The starting design is a 67-residue minibinder that lays its second and third helices against a largely helical patch of an endonuclease domain-containing protein from Pseudomonadota.

Target: MAAPRRARAKRMRREPTEAEKLFWWEIRDRRLEGHKFKRQYLVAGYIADFVCLERKLIIELDGGQHSETTEYDAKRSADLQVHGFRVLRIWNAEIFKNMEGVIDAVLAELGSSSPSPSP

Starting design: QLSPEEQEAREQRAIEQAKKKFGRDPDRKAIARVFNFFLSKGFTEKQAERLVVRALEELDEEEAAAQ

This is the structural model for those sequences.
């Protein structure tokens, strides 16, 4: 009886995509204004690409579309939003073509209002 | 058409050029410049994505070895 629940969890970690590697490089180790992110983290029954639990921000990198993916993604986002998470979806191409803009967008979501503009 | 060995050598030569463009502490603007550099050399977008990451990984490994 317990095996199906355990089998669903935690074994789903796989090799990161190139976009995921690059984005993690930018945000790991509190590099993004001291915020702590986790990657491939289970939230509300879904594995989030990246999450800042403190700010309830999930970041999803998207490389393309597949059958049923759009409906699944809409339900997933709605479920996460019911649990208080905001979901920011970023195209993989933006990671390589405009990382500066990606980071600006992430910071805007993290702050909603900046914590403080200067010490 | 290039053989697999010729293609690998082409990629490595481009990676070495990319590492010089990144410099010692790659910034966010350098990522796009290096990505576009690979496109200008005729690599596909998927190849360029892989090569950007490989160039950064090689720089990181070289930095660690120098410590």
């Amino acid at each position: 009886m317990a095996a199906p629940r355990r089998a669903r969890a935690k074994r789903m970690r796989r090799e990161p995509t190139e976009a995921e590697k690059l984005f993690w490089w930018e945000i790991r180790d509190r590099r993004l204004e001291g915020h702590k992110f986790k990657r491939q983290y289970l939230v509300a029954g879904y594995i989030a690409d990246f999450v800042c639990l403190e700010r309830k921000l999930i970041i999803e990198l998207d490389g393309g579309q597949h059958s049923e993916t759009t409906e699944y993604d809409a339900k997933r986002s709605a479920d996460l939003q019911v649990h208080g998470f905001r979901v920011l979806r970023i195209w993989n191409a933006e990671i390589f073509k405009n990382m500066e803009g990606v980071i600006d967008a992430v910071l805007a979501e993290l702050g909603s209002s900046s914590p403080s503009p200067s010490p | 058409q290039l053989s697999p060995e010729e293609q690998e050598a082409r990629e490595q030569r481009a990676i070495e050029q990319a590492k010089k463009k990144f410099g010692r502490d790659p910034d966010r603007k350098a990522i796009a410049r290096v990505f576009n550099f690979f496109l200008s050399k005729g690599f596909t977008e998927k190849q360029a994505e892989r090569l950007v990451v490989r160039a950064l990984e090689e720089l990181d490994e070289e930095e660690a070895a120098a410590q």

Structures and effects on binding are all computational predictions, with nothing measured. Binder I31, F35, E49, V52 and V53 gather around target F96, and binder A32 and K29 lie against target K97 and E100, respectively. Salt bridges join binder R28 to target E26, binder E45 to target K97, and binder E57 to target K21. Each trial modifies the incumbent, the best design so far, and is compared with it.

Trial 1 makes L56P/E57Q in helix 3, and predicted affinity decreases sharply. In the incumbent, L56 grazes target L22 and W25, while E57 pairs with target K21 and rests on W25. The variant cannot be placed with confidence. Proline probably disrupts the helix, and glutamine gives up the charge pairing, but their effects cannot be separated.

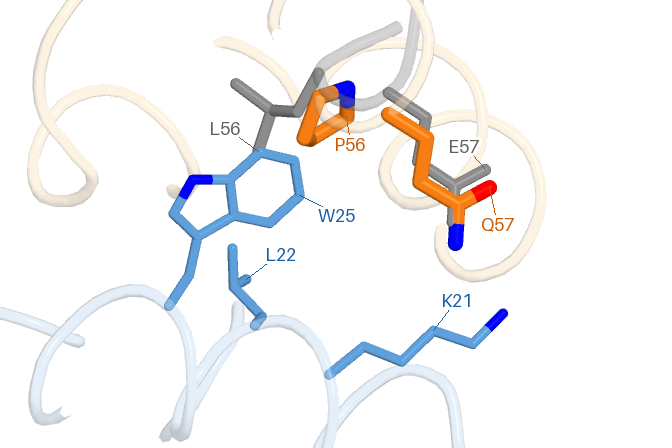
L56P/E57Q laid onto the earlier pose by target K21, L22 and W25, with old side chains gray, new ones orange and target residues blue. Dashes in these pictures mark polar contacts in a single prediction; a bond that most other predictions lack is treated as absent in the text.

Trial 2, E57W, leaves predicted affinity about the same. The salt bridge to target K21 goes, and the tryptophan only brushes target W25. That bridge therefore seems dispensable, though a large aromatic ring brings no clear gain. The starting design stays the incumbent.

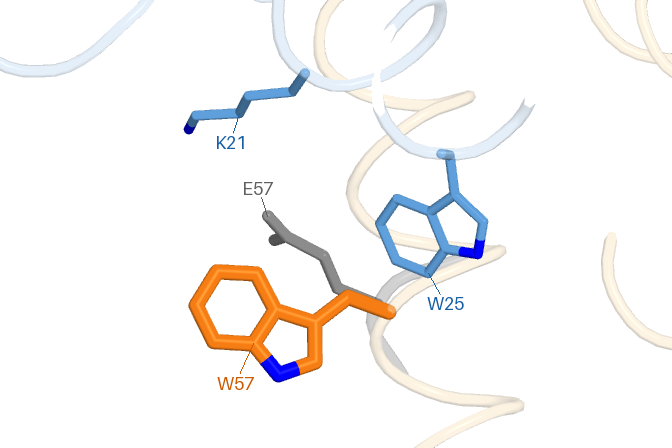
E57W beside target K21 and W25.

With R28S/E49D in trial 3, predicted affinity falls steeply. Binder R28, on helix 2, pairs with target E26 and lies along M99, E100 and I103, while binder E49, on helix 3, rests on target F96. No reliable pose emerges for the variant. Both replacements are shorter and serine is uncharged, so lost reach at either site could be responsible.

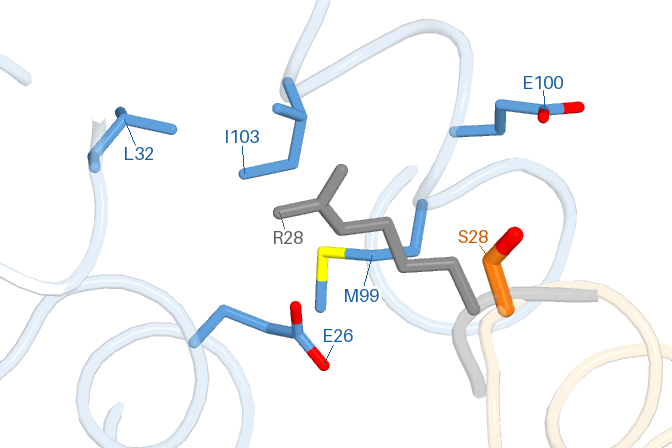
R28S laid onto the earlier pose among target E26, L32, M99, E100 and I103.

Trial 4 tests L56V, and predicted affinity increases. Where leucine only skims target L22 and W25, valine packs against both. The smaller side chain may let helix 3 settle more closely onto this hydrophobic surface. V56 is carried forward.

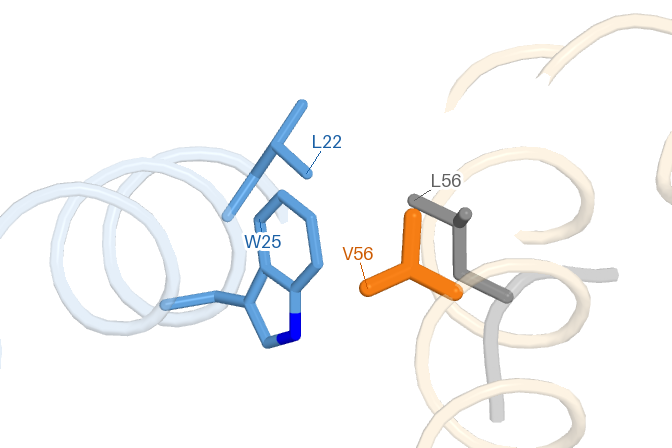
L56V next to target L22 and W25.

In trial 5, F35E brings a large decrease in predicted affinity. The phenylalanine on helix 2 covers target F96 and K97, and without it the binding mode is uncertain. Glutamate could in principle pair with the lysine, but it likely makes a poor substitute for a ring beside nonpolar F96.

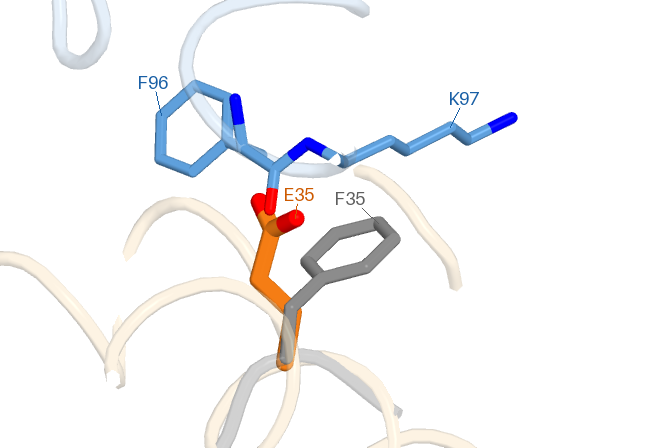
F35E laid onto the earlier pose by target F96 and K97.

Trial 6 combines D25H, in a binder loop, with L51V, in helix 3, and predicted affinity rises. Neither position touches the target steadily before or after. Elsewhere, binder R28 adds packing to its salt bridge with target E26, and binder D60 comes to rest on target W25. An indirect adjustment of the binder is plausible, but the contacts do not show which substitution helps or how. Both join the incumbent.

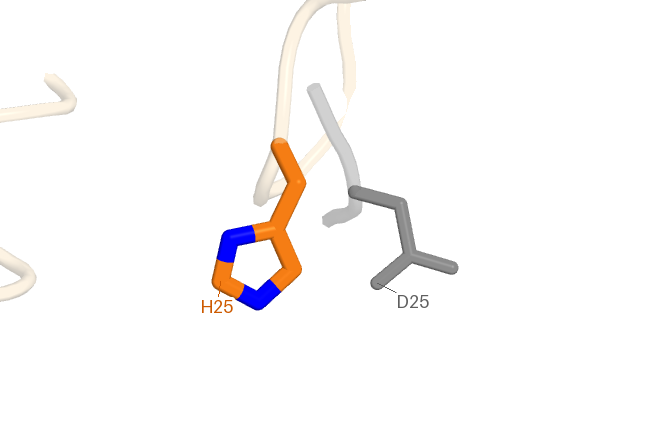
D25H, with the old binder laid onto the new pose and no target residue near enough to draw.

Predicted affinity drops heavily in trial 7, E49L/D60E. In the incumbent, E49 lies against target E18 and F96, and D60, also on helix 3, touches target W25 and forms a salt bridge with target R28. The variant has no dependable pose. Branching at 49 or extra length at 60 could spoil the fit, even though 60 keeps its charge.

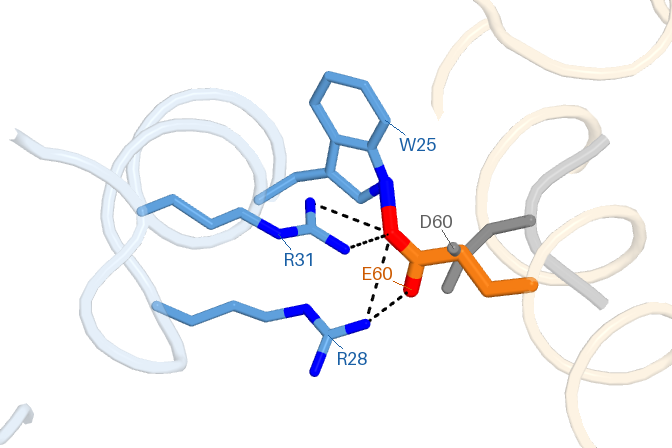
D60E near target W25, R28 and R31.

Trial 8 introduces R50K/E57D on helix 3, with a large decrease in predicted affinity. Binder R50 packs against target E18, which the lysine hardly reaches. Binder E57 by now only grazes target K21, and aspartate makes no lasting contact. Both charges are conserved, which suggests that side-chain length and shape matter at one or both positions.

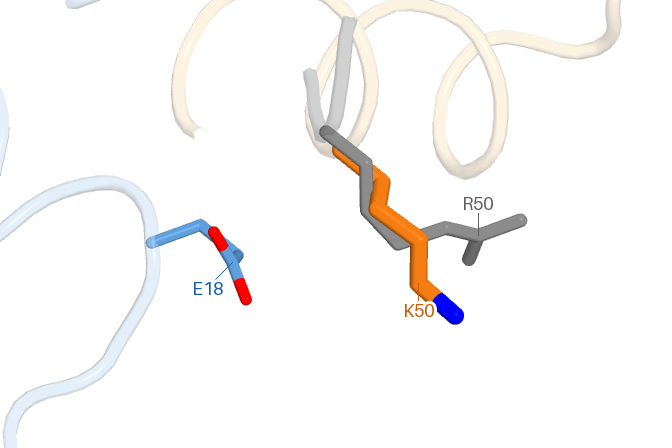
R50K beside target E18.

E57K alone, in trial 9, sharply lowers predicted affinity. The glutamate's contact with target K21 is slight, yet the lysine variant cannot be positioned reliably. Since tryptophan is tolerated here in trial 2, the likelier problem is the added positive charge next to K21, more than the missing acid.

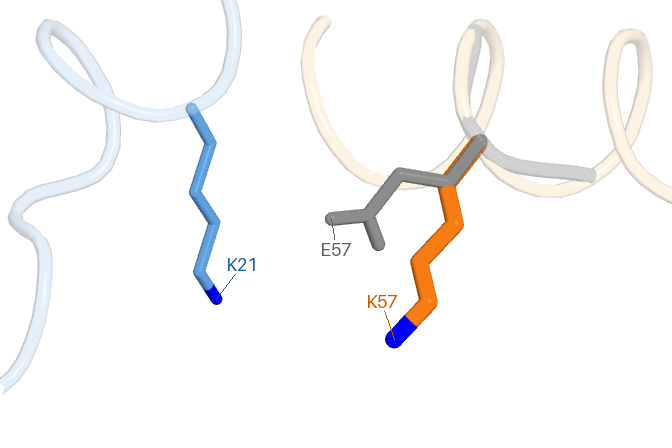
E57K laid onto the earlier pose by target K21.

Trial 10 pairs R28K with V56P, and predicted affinity decreases greatly. The incumbent's R28 bridges to target E26 and packs on M99, E100 and I103, while its V56 sits on target L22 and W25. The variant's placement is unresolved. Proline in the helix is again a suspect, so this says little about whether lysine can stand in for arginine.

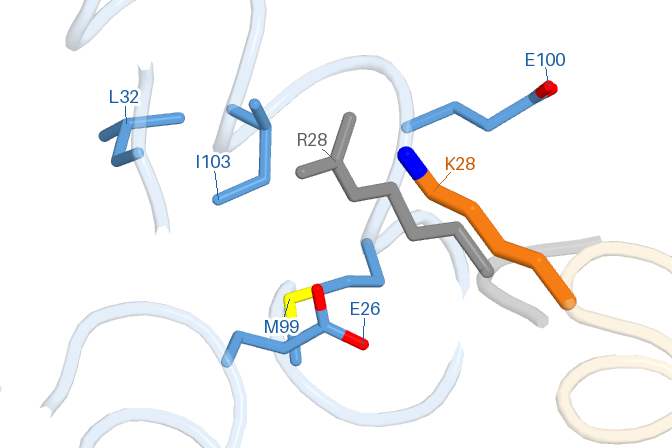
R28K laid onto the earlier pose among target E26, L32, M99, E100 and I103.

For K29R/E57Y in trial 11, predicted affinity increases. On helix 2, arginine rests on target E100 just as lysine does. The larger change in contacts is at 57, where a glancing touch on target K21 gives way to packing against target K21, W25 and R28, with hydrogen bonding to the backbone of K21 and W25. Tyrosine seems well suited, offering a flat ring to those side chains and a hydroxyl to the main chain.

Nearby, binder V52 gains packing on target L22, while binder V56 loses its packing on L22 and binder D60 its packing on target W25. The gain belongs to the pair of substitutions, and both are carried forward.

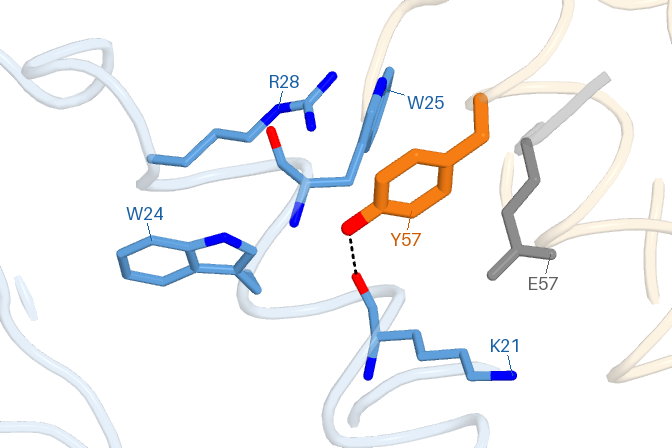
E57Y among target K21, W24, W25 and R28.

Trial 12, V56L/Y57E, restores two starting residues and cuts predicted affinity severely. Leucine still packs on target W25, but glutamate trades the tyrosine's hydrogen bonding and broad packing for a faint touch on target K21. Binder V52 also loses target L22. The contacts point toward 57, although trial 4 suggests that leucine at 56 may carry its own cost.

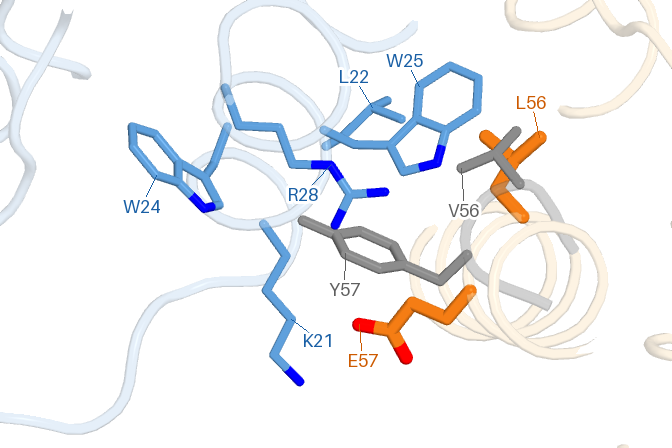
V56L/Y57E among target K21, L22, W24, W25 and R28.

A large decrease in predicted affinity follows I31L/Y57W in trial 13. Binder I31, on helix 2, touches target L22, F96 and M99; leucine keeps L22 and M99 but misses F96, which binder V52 also loses. Tryptophan at 57 only skims target K21 and lacks the backbone hydrogen bonding. As in trial 2, it appears unable to settle into this site, but the altered branching at 31 may contribute too.

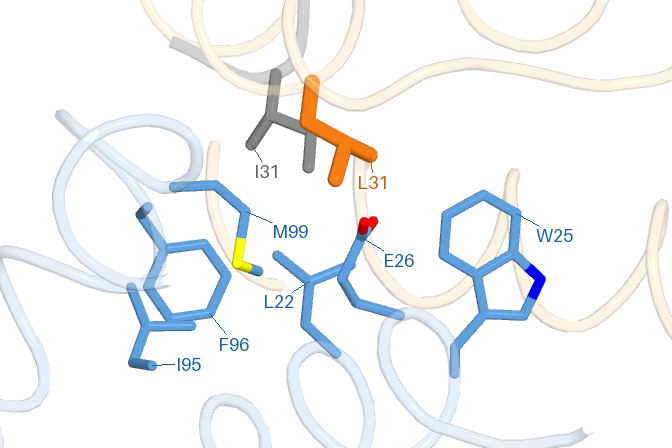
I31L among target L22, W25, E26, I95, F96 and M99.

In trial 14, V56E makes predicted affinity fall markedly. Valine sits against the ring of target W25, whereas the glutamate variant yields no trustworthy pose. A carboxylate probably pays too much to shed water in this nonpolar spot.

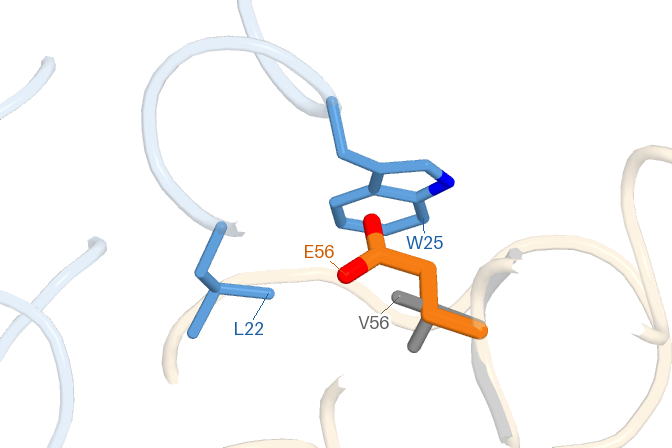
V56E laid onto the earlier pose by target L22 and W25.

Trial 15 makes E49D/Y57F, and predicted affinity again decreases steeply. The substitutions shorten the side chain lying on target E18 and F96 and remove the hydroxyl that can reach the backbone of target K21 and W25. The variant's pose is uncertain. It is tempting to blame the hydroxyl, but E49D is also present in the large loss of trial 3, and neither change is tested alone.

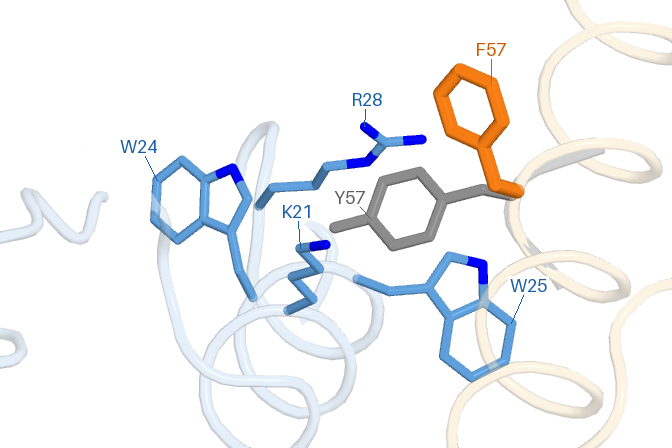
Y57F laid onto the earlier pose among target K21, W24, W25 and R28.

With R29M/I31E in trial 16, predicted affinity is far lower. Binder R29 rests on target E100 and binder I31 on target L22, F96 and M99, and the variant finds no convincing placement. Putting a charge into that hydrophobic cluster is the more likely cause, though methionine's share is unknown.

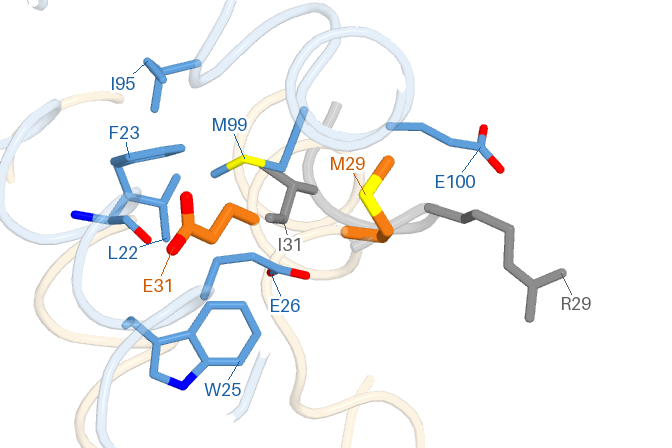
R29M/I31E laid onto the earlier pose among target L22, F23, W25, E26, I95, M99 and E100.

Trial 17, R28W/F35K, produces a steep decrease in predicted affinity. It removes the arginine that pairs with target E26 and packs on E100 and I103, along with the ring covering target F96 and K97. No pose can be assigned with confidence. Tryptophan cannot form the salt bridge, and lysine, like glutamate in trial 5, sets a charge beside F96; either could be enough.

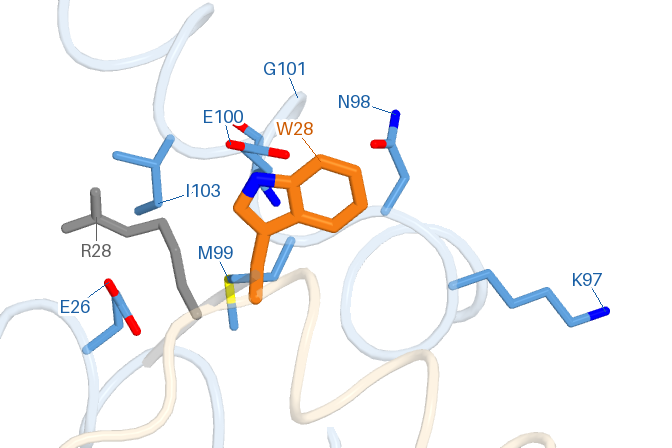
R28W laid onto the earlier pose among target E26, K97, N98, M99, E100, G101 and I103.

Predicted affinity decreases strongly for E49I in trial 18. Isoleucine still packs on target E18 and F96, but its neighbors suffer: binder R50 loses E18, and binder V52 and V53 lose F96. The branched side chain may hold helix 3 away from the surface. A need for a long, unbranched residue would also fit the aspartate and leucine variants, though those carry second substitutions.

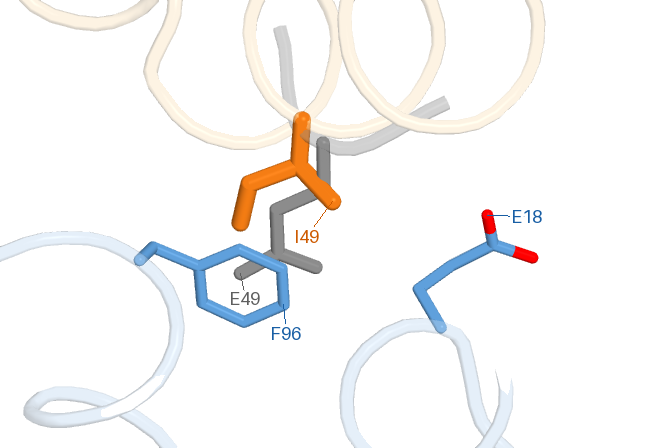
E49I beside target E18 and F96.

Trial 19 tests R29Y, and predicted affinity is essentially unchanged. Tyrosine lies against target E100 as arginine does, suggesting that this contact does not depend on positive charge. The incumbent keeps R29.

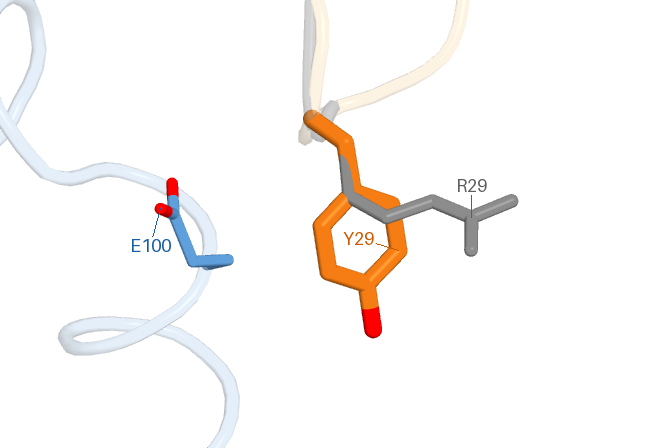
R29Y next to target E100.

The best design overall is the one from trial 11, carrying D25H/K29R/L51V/L56V/E57Y. Its predicted affinity is far higher than that of the starting design, and its interface is modelled with confidence.

Final design: QLSPEEQEAREQRAIEQAKKKFGRHPDRRAIARVFNFFLSKGFTEKQAERVVVRAVYELDEEEAAAQ

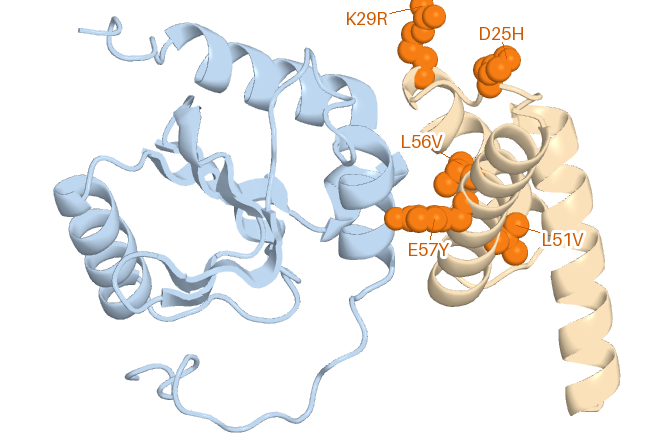
The final complex, with the target pale blue, the binder pale orange and side chains that differ from the start as orange spheres.

The predictions favor a binder that covers the target's hydrophobic surface of L22, W25, F96 and M99 with closely fitted nonpolar side chains. Binder I31, F35, V52, V53 and V56 do this work, with the most direct evidence for keeping a ring at 35 and a small hydrophobic residue at 56. At 57 they favor tyrosine, which both packs on target K21, W25 and R28 and hydrogen bonds to the target backbone, although it is never tested alone.

Around that core, the favored design has binder R28 paired with target E26, binder R50 against target E18, and binder D60 hydrogen bonded to target W25 and paired with target R28 and R31. These positions are varied only alongside others, so their individual worth is less certain. Binder position 49 appears to need glutamate's long, unbranched shape, while 29 accepts arginine or tyrosine.

The predictions argue against glutamate at binder positions 35 and 56, lysine at 57 and isoleucine at 49 and, from paired substitutions, against proline at 56 and a charge at 31. Added bulk or hydrophobicity is no dependable route to higher predicted affinity here; what seems to count is a side chain that fits while leaving its neighbors seated.